# Mutating a minibinder against a putative phage head-tail adaptor

The target is a putative phage head-tail adaptor from Peptostreptococcus, or possibly one domain of it.

Target sequence: MKRLDDVIELLQVEITSDKELNQIKKHKSAEVFCKVDSVSRGEIYNAAITGLRPTYTITMNEFEYSGESEIKYNGQLYSVLRTYKKDDYIELTVGGKLGKID

Starting minibinder: GDDDDDDDDDDERRRERRRLEKAMDNSEKRYYEKIDELRKMLAKGDGDDPDVERKLRWLREWLKDVQQRIRAAIRAIDQ

Predicted structure:
């Protein structure tokens, strides 16, 4: 078992409509144990080429991940830029406070 | 005791404890949901795959590890 000593919130976006047919965006969160690491130099180099801005690599149990596109860590919002499943774990590469480099 | 800054430390300890307890609750919920899913697959015969049985064992070990880590983390906060 890997030691997953950190905690993040996985965020699911729920889109509902109000009575005026406006879309309302809500976040549904679940705290999960993980290991948070800084991205490698290789990831930073690839980000410069692709225009994406990764900040952390997050390792967690793959069965707890349902394809969430955003996470919260230390009170900051990050976008999931890519995932890599290995064995019973999944690695998330997450980026920026808002994940915007488009 | 210390008079001036103990309240700030206690608040941080309470926040950290609450965060860990929520992570434990959410992980246990996901564990039980996945266990129930896999058991239903085996009962239907759709999941006679050795991978399903292996995953069930792994999930049970994972839950045990999470419970140990939560108990240890809570003890460390109280120290």
């Amino acid at each position: 078992m890997k030691r997953l000593d950190d905690v993040i919130e996985l965020l699911q976006v729920e889109i509902t409509s109000d009575k005026e047919l406006n879309q309302i965006k809500k976040h549904k969160s679940a705290e999960v144990f993980c290991k948070v690491d800084s991205v490698s130099r290789g990831e930073i180099y690839n980000a410069a080429i692709t225009g994406l801005r990764p900040t952390y690599t997050i390792t967690m149990n793959e069965f707890e991940y349902s394809g969430e596109s955003e996470i919260k860590y230390n009170g900051q919002l990050y976008s999931v830029l890519r995932t890599y499943k290995k064995d019973d774990y999944i690695e998330l590469t997450v980026g920026g406070k808002l994940g915007k480099i488009d | 005791g210390d008079d001036d800054d103990d309240d700030d430390d206690d608040d941080e300890r309470r926040r950290e404890r609450r965060r860990l307890e929520k992570a434990m609750d959410n992980s246990e919920k996901r564990y039980y949901e996945k266990i129930d899913e896999l058991r239903k697959m085996l009962a239907k015969g759709d999941g006679d795959d050795p991978d399903v049985e292996r995953k069930l064992r792994w999930l049970r070990e994972w839950l045990k590890d999470v419970q140990q880590r939560i108990r240890a983390a809570i003890r460390a906060i109280d120290q």

All structures and binding outcomes here come from computation, and none has been measured.

## Along the target's Glu31 strand

The first design combines Asn26Val and Trp62Lys, and computed binding drops steeply. In the starting binder, Asn26 on helix 1 hydrogen-bonds to the target's Glu31, while Trp62 on helix 2 covers its Met1, Asn61, Phe63 and Glu64. Valine's side chain cannot hydrogen-bond and lysine lacks a broad ring, but with no reliable pose, neither explanation can be checked. The starting design remains the running best, the base for further mutations.

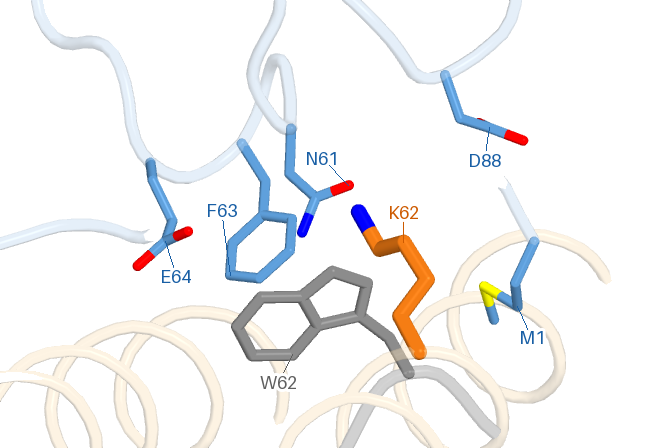
Trp62Lys laid onto the starting pose near the target's Met1, Asn61 and Phe63, with the old side chain gray, the new one orange and target residues blue. These views use one predicted model apiece and draw its polar contacts as dashes; a bond that most other predictions lack is treated as absent in the text.

With Lys22Thr and Glu61Trp, predicted affinity is lower. Threonine cannot reproduce Lys22's salt bridge to the target's Glu31, and tryptophan adds bulk where the binder's Glu61 only grazes the target's Met1. The pose is again uncertain, and the pair is dropped.

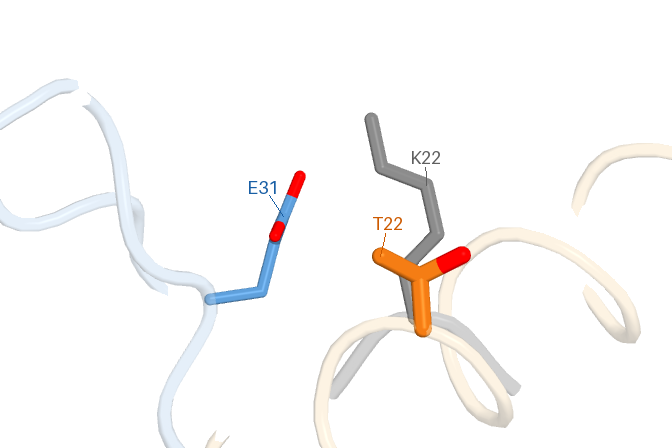
Lys22Thr beside the target's Glu31.

## Around the target's Phe33

Arg19Leu with Val66Arg is expected to enhance affinity greatly. Leu19, on helix 1, keeps arginine's contact with the target's Val7. On helix 2, Arg66 lies against the target's Phe33 as valine did, but also hydrogen-bonds to the backbone of its Arg3 and Leu4. That extra reach plausibly helps, though the two mutations are not separated. Although the binder's Arg69 loses its salt bridge to the target's Asp5, this becomes the running best.

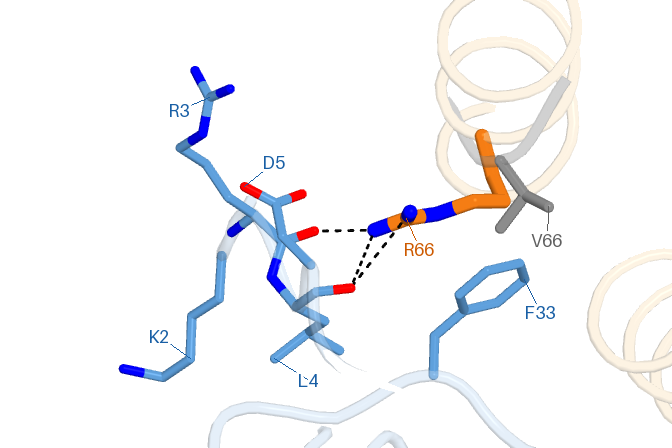
Val66Arg with the target's Arg3, Leu4, Asp5 and Phe33.

Ser27Ala plus Glu61Lys is predicted to be severely damaging and is discarded. Alanine removes the helix 1 hydroxyl that bonds to the target's Glu64, and lysine reverses a charge near its Met1. No dependable pose emerges to show which matters.

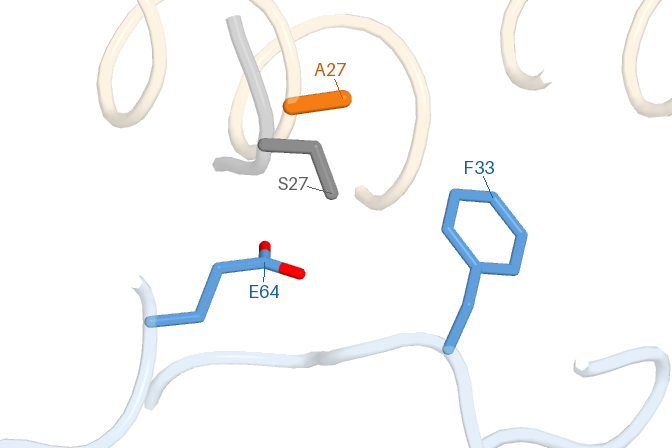
Ser27Ala laid onto the running best's pose, beside the target's Phe33 and Glu64.

Computed binding goes up with Ile70Thr, on helix 2. Isoleucine rests against the target's Phe33, whereas the smaller threonine only brushes it. The binder's Arg69 regains its salt bridge to the target's Asp5, while Arg66 loses its hydrogen bond to the target's Arg3. A smaller neighbor may let these arginines settle differently. Thr70 joins the running best.

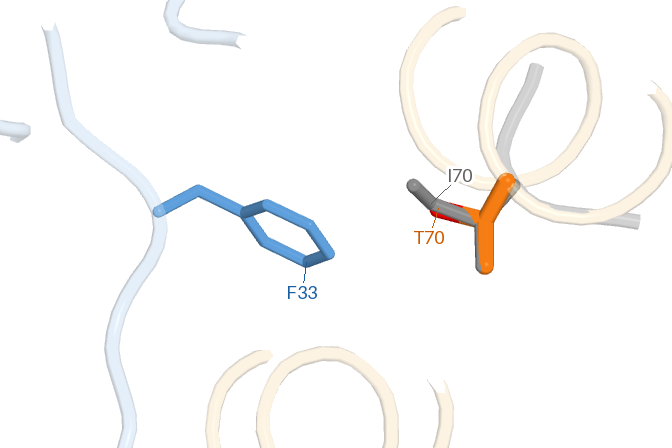
Ile70Thr next to the target's Phe33.

Thr70Glu, at the same position, gives much lower predicted affinity. Glutamate restores fuller contact with the target's Phe33, but sets a negative charge against a nonpolar ring, probably a poor match. The binder's Arg30, Trp58 and Trp62 also lose touch with the target's Phe63. Threonine stays.

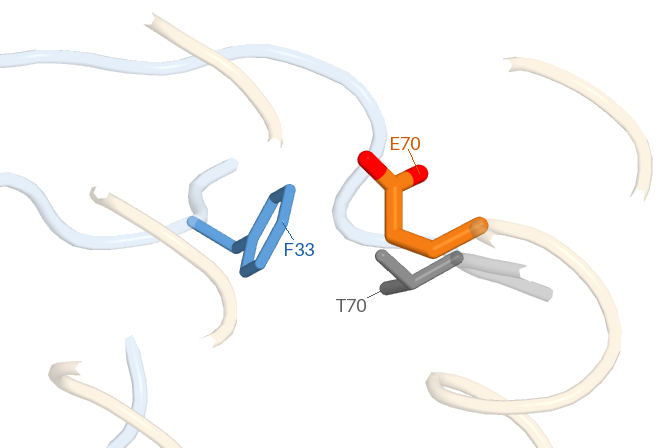
Thr70Glu next to the target's Phe33.

## Helix 2 and the target's Asn61, Phe63 and Asp88

Trp62Arg is predicted to be tolerated, with about the same affinity. Tryptophan contacts the target's Met1, Asn61 and Phe63; arginine keeps Met1, reaches Tyr89 and hydrogen-bonds to Asn61. These gains may offset the lost Phe63 contact and the salt bridges lost by the binder's Arg54 and Lys55. The running best keeps Trp62.

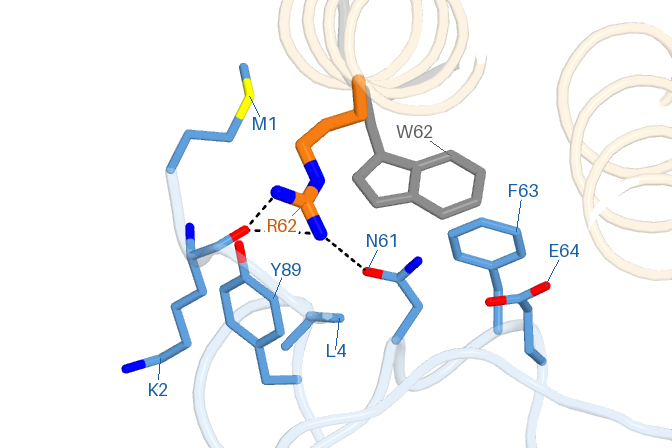
Trp62Arg among the target's Met1, Asn61, Phe63 and Tyr89.

Together, Trp58Ser and Leu59Val are expected to reduce affinity. Trp58 spreads across the target's Met1, Phe63, Asp88 and Tyr89 and hydrogen-bonds to Asp88, which serine only skims. Val59 retains leucine's contact with the target's Phe63, so the missing ring is the likelier cause. Neither mutation is kept.

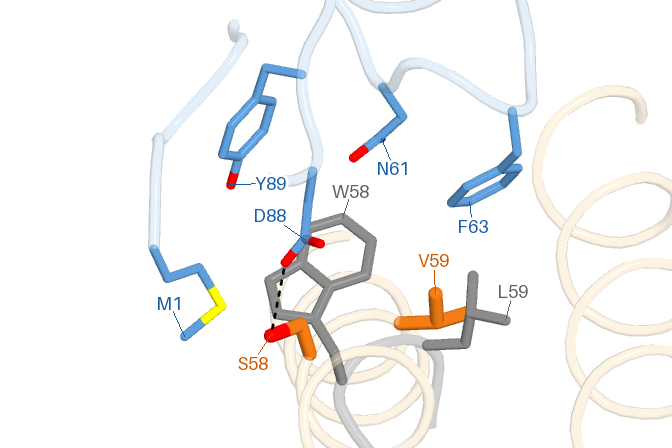
Trp58Ser and Leu59Val facing the target's Met1, Phe63, Asp88 and Tyr89.

Computed binding goes down with Arg54Tyr and Trp58Tyr. Arg54's salt bridge to the target's Asp88 disappears, and Tyr54 finds no lasting partner. Tyr58 touches the target's Asp88 and hydrogen-bonds to its Tyr89, but no longer reaches Met1 or Phe63. Lost charge pairing and lost coverage could both contribute, and the running best stands.

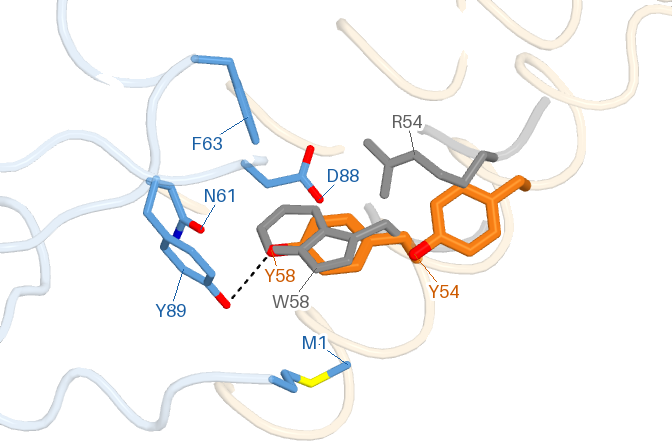
Trp58Tyr and Arg54Tyr near the target's Phe63, Asp88 and Tyr89.

## Both helices around the target's Phe63

For Arg30Met with Arg54Lys, predicted affinity is far lower. On helix 1, methionine keeps Arg30's contacts with the target's Phe63 and Glu64, minus a hydrogen bond to the Glu64 backbone. Lys54 fails to hold the target's Asp88 despite its positive charge, perhaps for lack of arginine's reach. The binder's Trp58 and Trp62 also slip off Phe63. The pair is dropped.

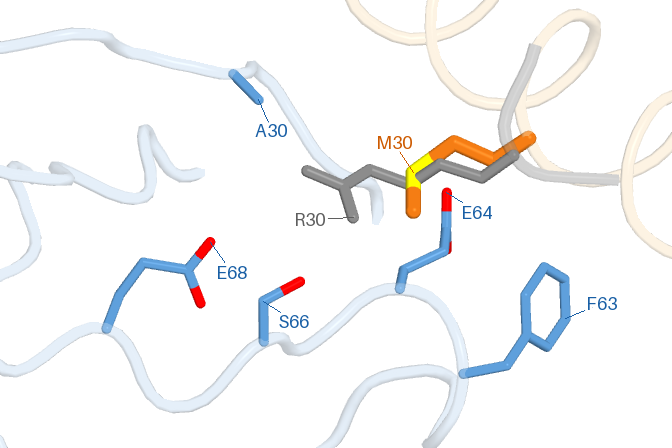
Arg30Met beside the target's Phe63 and Glu64.

Arg30Ala with Trp62Tyr is predicted to be advantageous. The binder's new Ala30 touches the target's Phe63 and gives up Glu64, so arginine's backbone hydrogen bond there seems dispensable. Tyr62 preserves tryptophan's contacts with the target's Met1, Asn61 and Phe63 and adds a hydrogen bond to Asn61. A ring with a polar tip suits this mixed surface, though the credit cannot be split between the mutations. Both enter the running best.

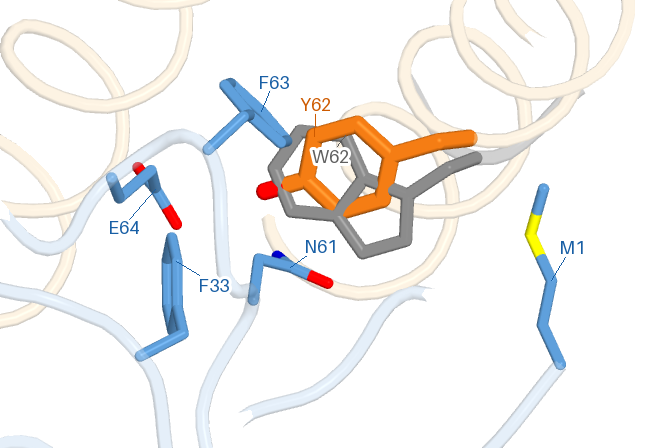
Trp62Tyr with the target's Met1, Asn61 and Phe63.

On its own, Asn26Lys sends computed binding sharply down. Asn26 hydrogen-bonds to the backbone of the target's Glu31, while lysine merely leans on the target's Ala30 and Val32. The binder's Trp58 and Tyr62 lose the target's Phe63, and Tyr62's hydrogen bond goes too. The short amide may help position the whole binder, and it stays.

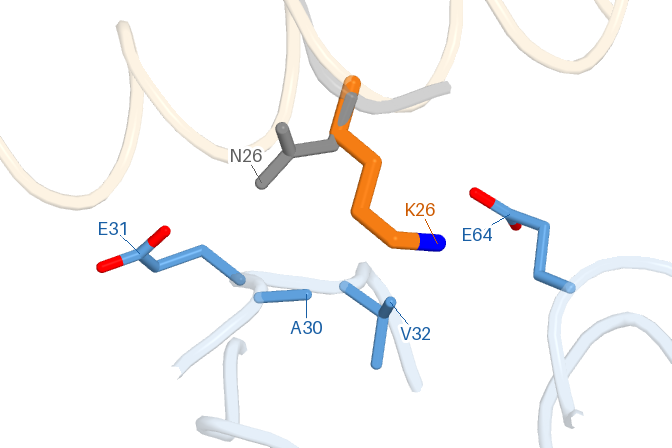
Asn26Lys along the target's Ala30, Glu31 and Val32.

Pairing Ser27Ala with Arg69His is expected to reduce affinity. Alanine loses serine's hydrogen bond to the target's Glu64 and scarcely meets its Phe33. Histidine eases the closeness of like charges between Arg69 and the target's Arg3, but both it and Arg66 now lack a salt bridge to the target's Asp5. The lost polar bonds probably outweigh that relief, and neither mutation is kept.

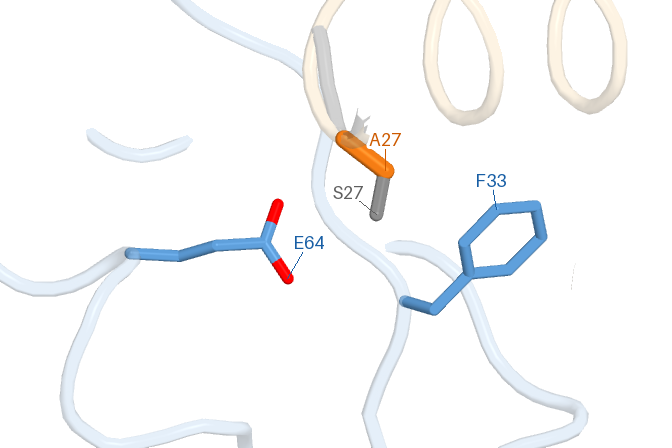
Ser27Ala beside the target's Phe33 and Glu64.

Predicted affinity is lower with Lys34Gln and Trp58Phe. Gln34, on helix 1, touches the target's Phe63 as lysine did. Phe58 keeps the target's Met1, Asp88 and Tyr89 but misses Phe63, and it has no ring NH to offer Asp88. This suggests that an aromatic ring alone is not enough at position 58. The running best is unchanged.

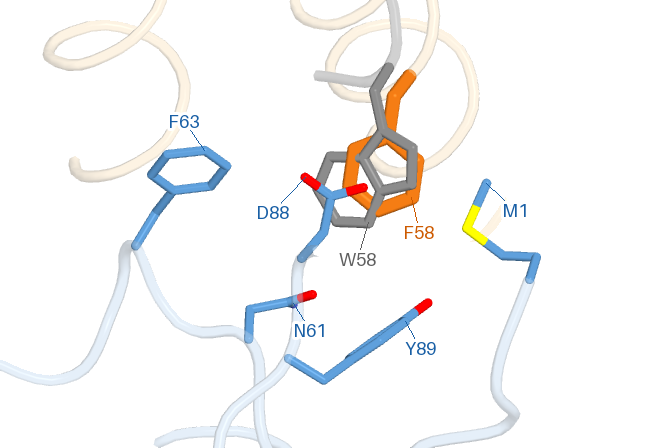
Trp58Phe among the target's Met1, Phe63, Asp88 and Tyr89.

Lys55Arg with Tyr62Phe is predicted to be highly damaging. Lys55 forms salt bridges to the target's Glu62 and Asp88; arginine holds only Asp88, and the binder's Arg54 loses its own bridge there. Without a hydroxyl, Phe62 cannot hydrogen-bond to the target's Asn61, and it sits against Met1 and Leu4, away from Phe63. Either conservative-looking swap could be responsible, and both are discarded.

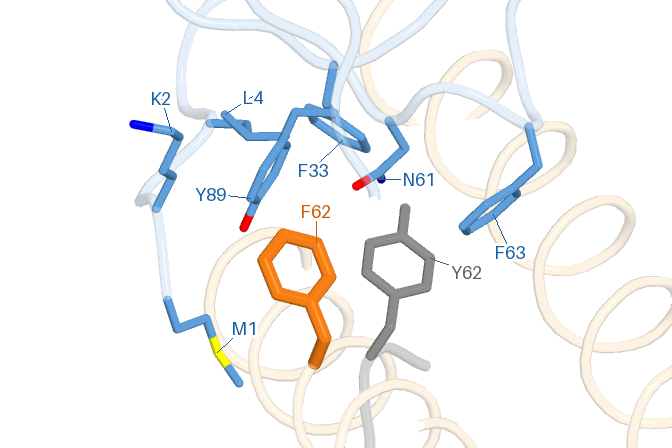
Tyr62Phe with the target's Met1, Leu4, Asn61 and Phe63.

## Helix 1 against the target's Glu31 and Glu64

Lys22Asn and Glu61Asp leave computed binding essentially unchanged. Asn22 keeps lysine's contact with the target's Glu31 and adds a hydrogen bond, so a positive charge seems unnecessary here. Asp61, like glutamate, hardly reaches the target's Met1. Neither is carried forward.

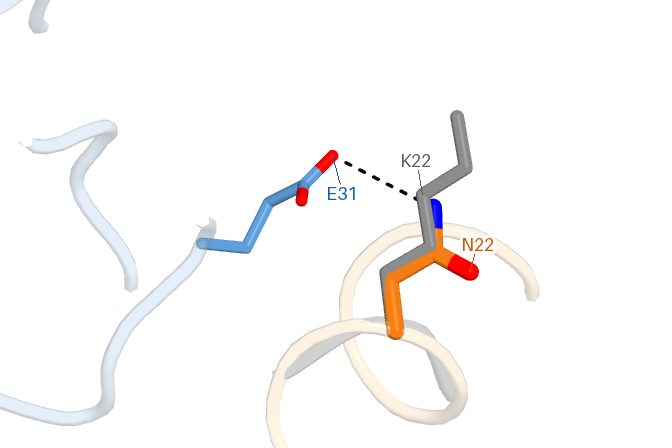
Lys22Asn beside the target's Glu31.

Asn26Val with Glu61Met is expected to reduce affinity substantially. Valine trades the hydrogen bond to the target's Glu31 backbone for contact with its Ala30. Met61 settles against the target's Met1, while the binder's Trp58 loses that contact and its hydrogen bond to the target's Asp88. The outcome fits the other replacements of Asn26, though Met61 may contribute. The running best stands.

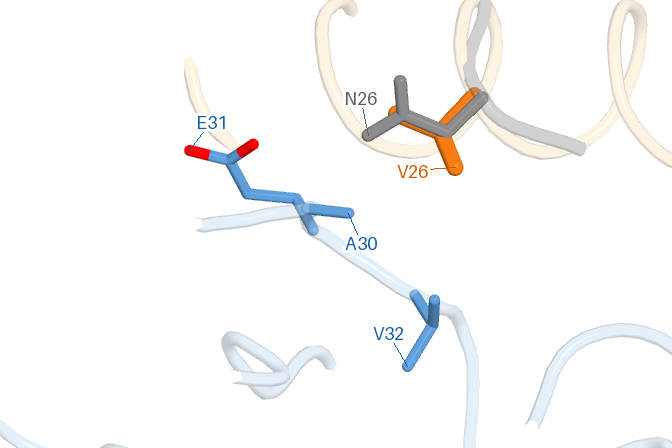
Asn26Val along the target's Ala30, Glu31 and Val32.

With Ser27His and Arg54Phe, computed binding falls a long way. Histidine keeps serine's contact with the target's Phe33 and hydrogen bond to Glu64, and also reaches Phe63, so its own contacts do not explain the drop. Phe54 has no stable partner, and the target's Asp88 loses both Arg54's salt bridge and Trp58's hydrogen bond. That may be the larger problem, and the pair is set aside.

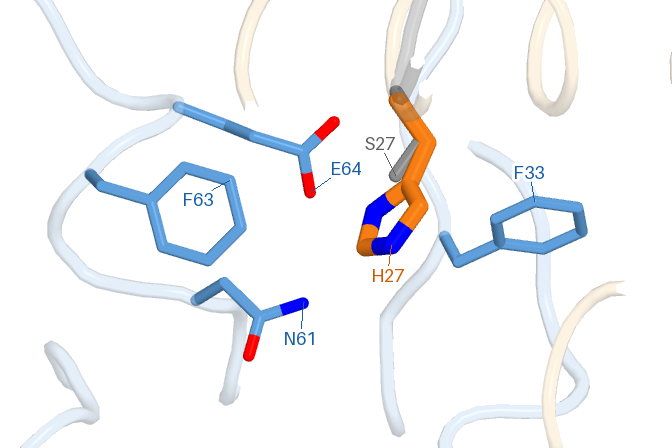
Ser27His among the target's Phe33, Phe63 and Glu64.

## What the target wants from a binder

The best design overall carries Arg19Leu, Arg30Ala, Trp62Tyr, Val66Arg and Ile70Thr. Its modelled interface is confident, and its predicted affinity is far higher than the starting design's.

Final sequence: GDDDDDDDDDDERRRERRLLEKAMDNSEKAYYEKIDELRKMLAKGDGDDPDVERKLRWLREYLKDRQQRTRAAIRAIDQ

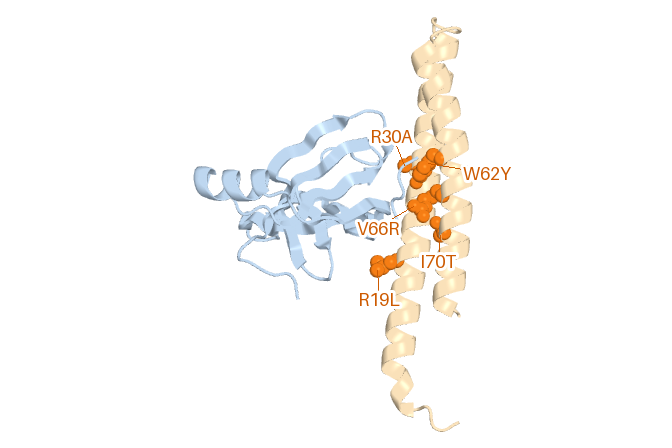
The final complex, with the target pale blue, the binder pale orange and the side chains that differ from the start as orange spheres.

On helix 1, the predictions favor short polar side chains: Asn26 for the target's Glu31 backbone and Ser27 for its Glu64. Ala23 and Met24 lie against the target's Phe33, though neither is varied. Alanine suffices at binder position 30, and asparagine is tolerated at 22.

On helix 2, they favor Trp58, which spans the target's Met1, Phe63 and Tyr89 while hydrogen-bonding to Asp88. Position 62 suits a large side chain that can donate a hydrogen bond, with tyrosine in the best design. Arg54 and Lys55 pair with the target's Asp88, Lys55 also with its Glu62, and Arg66 and Arg69 with its Asp5. Position 70 does best with small, neutral threonine.

The clearest things to avoid are lysine at binder position 26 and glutamate at 70, each predicted to be very damaging alone. Paired mutations also caution against replacing Ser27, Arg54 or Trp58, even with similar residues, and against pulling Trp58 and Tyr62 away from the target's Phe63.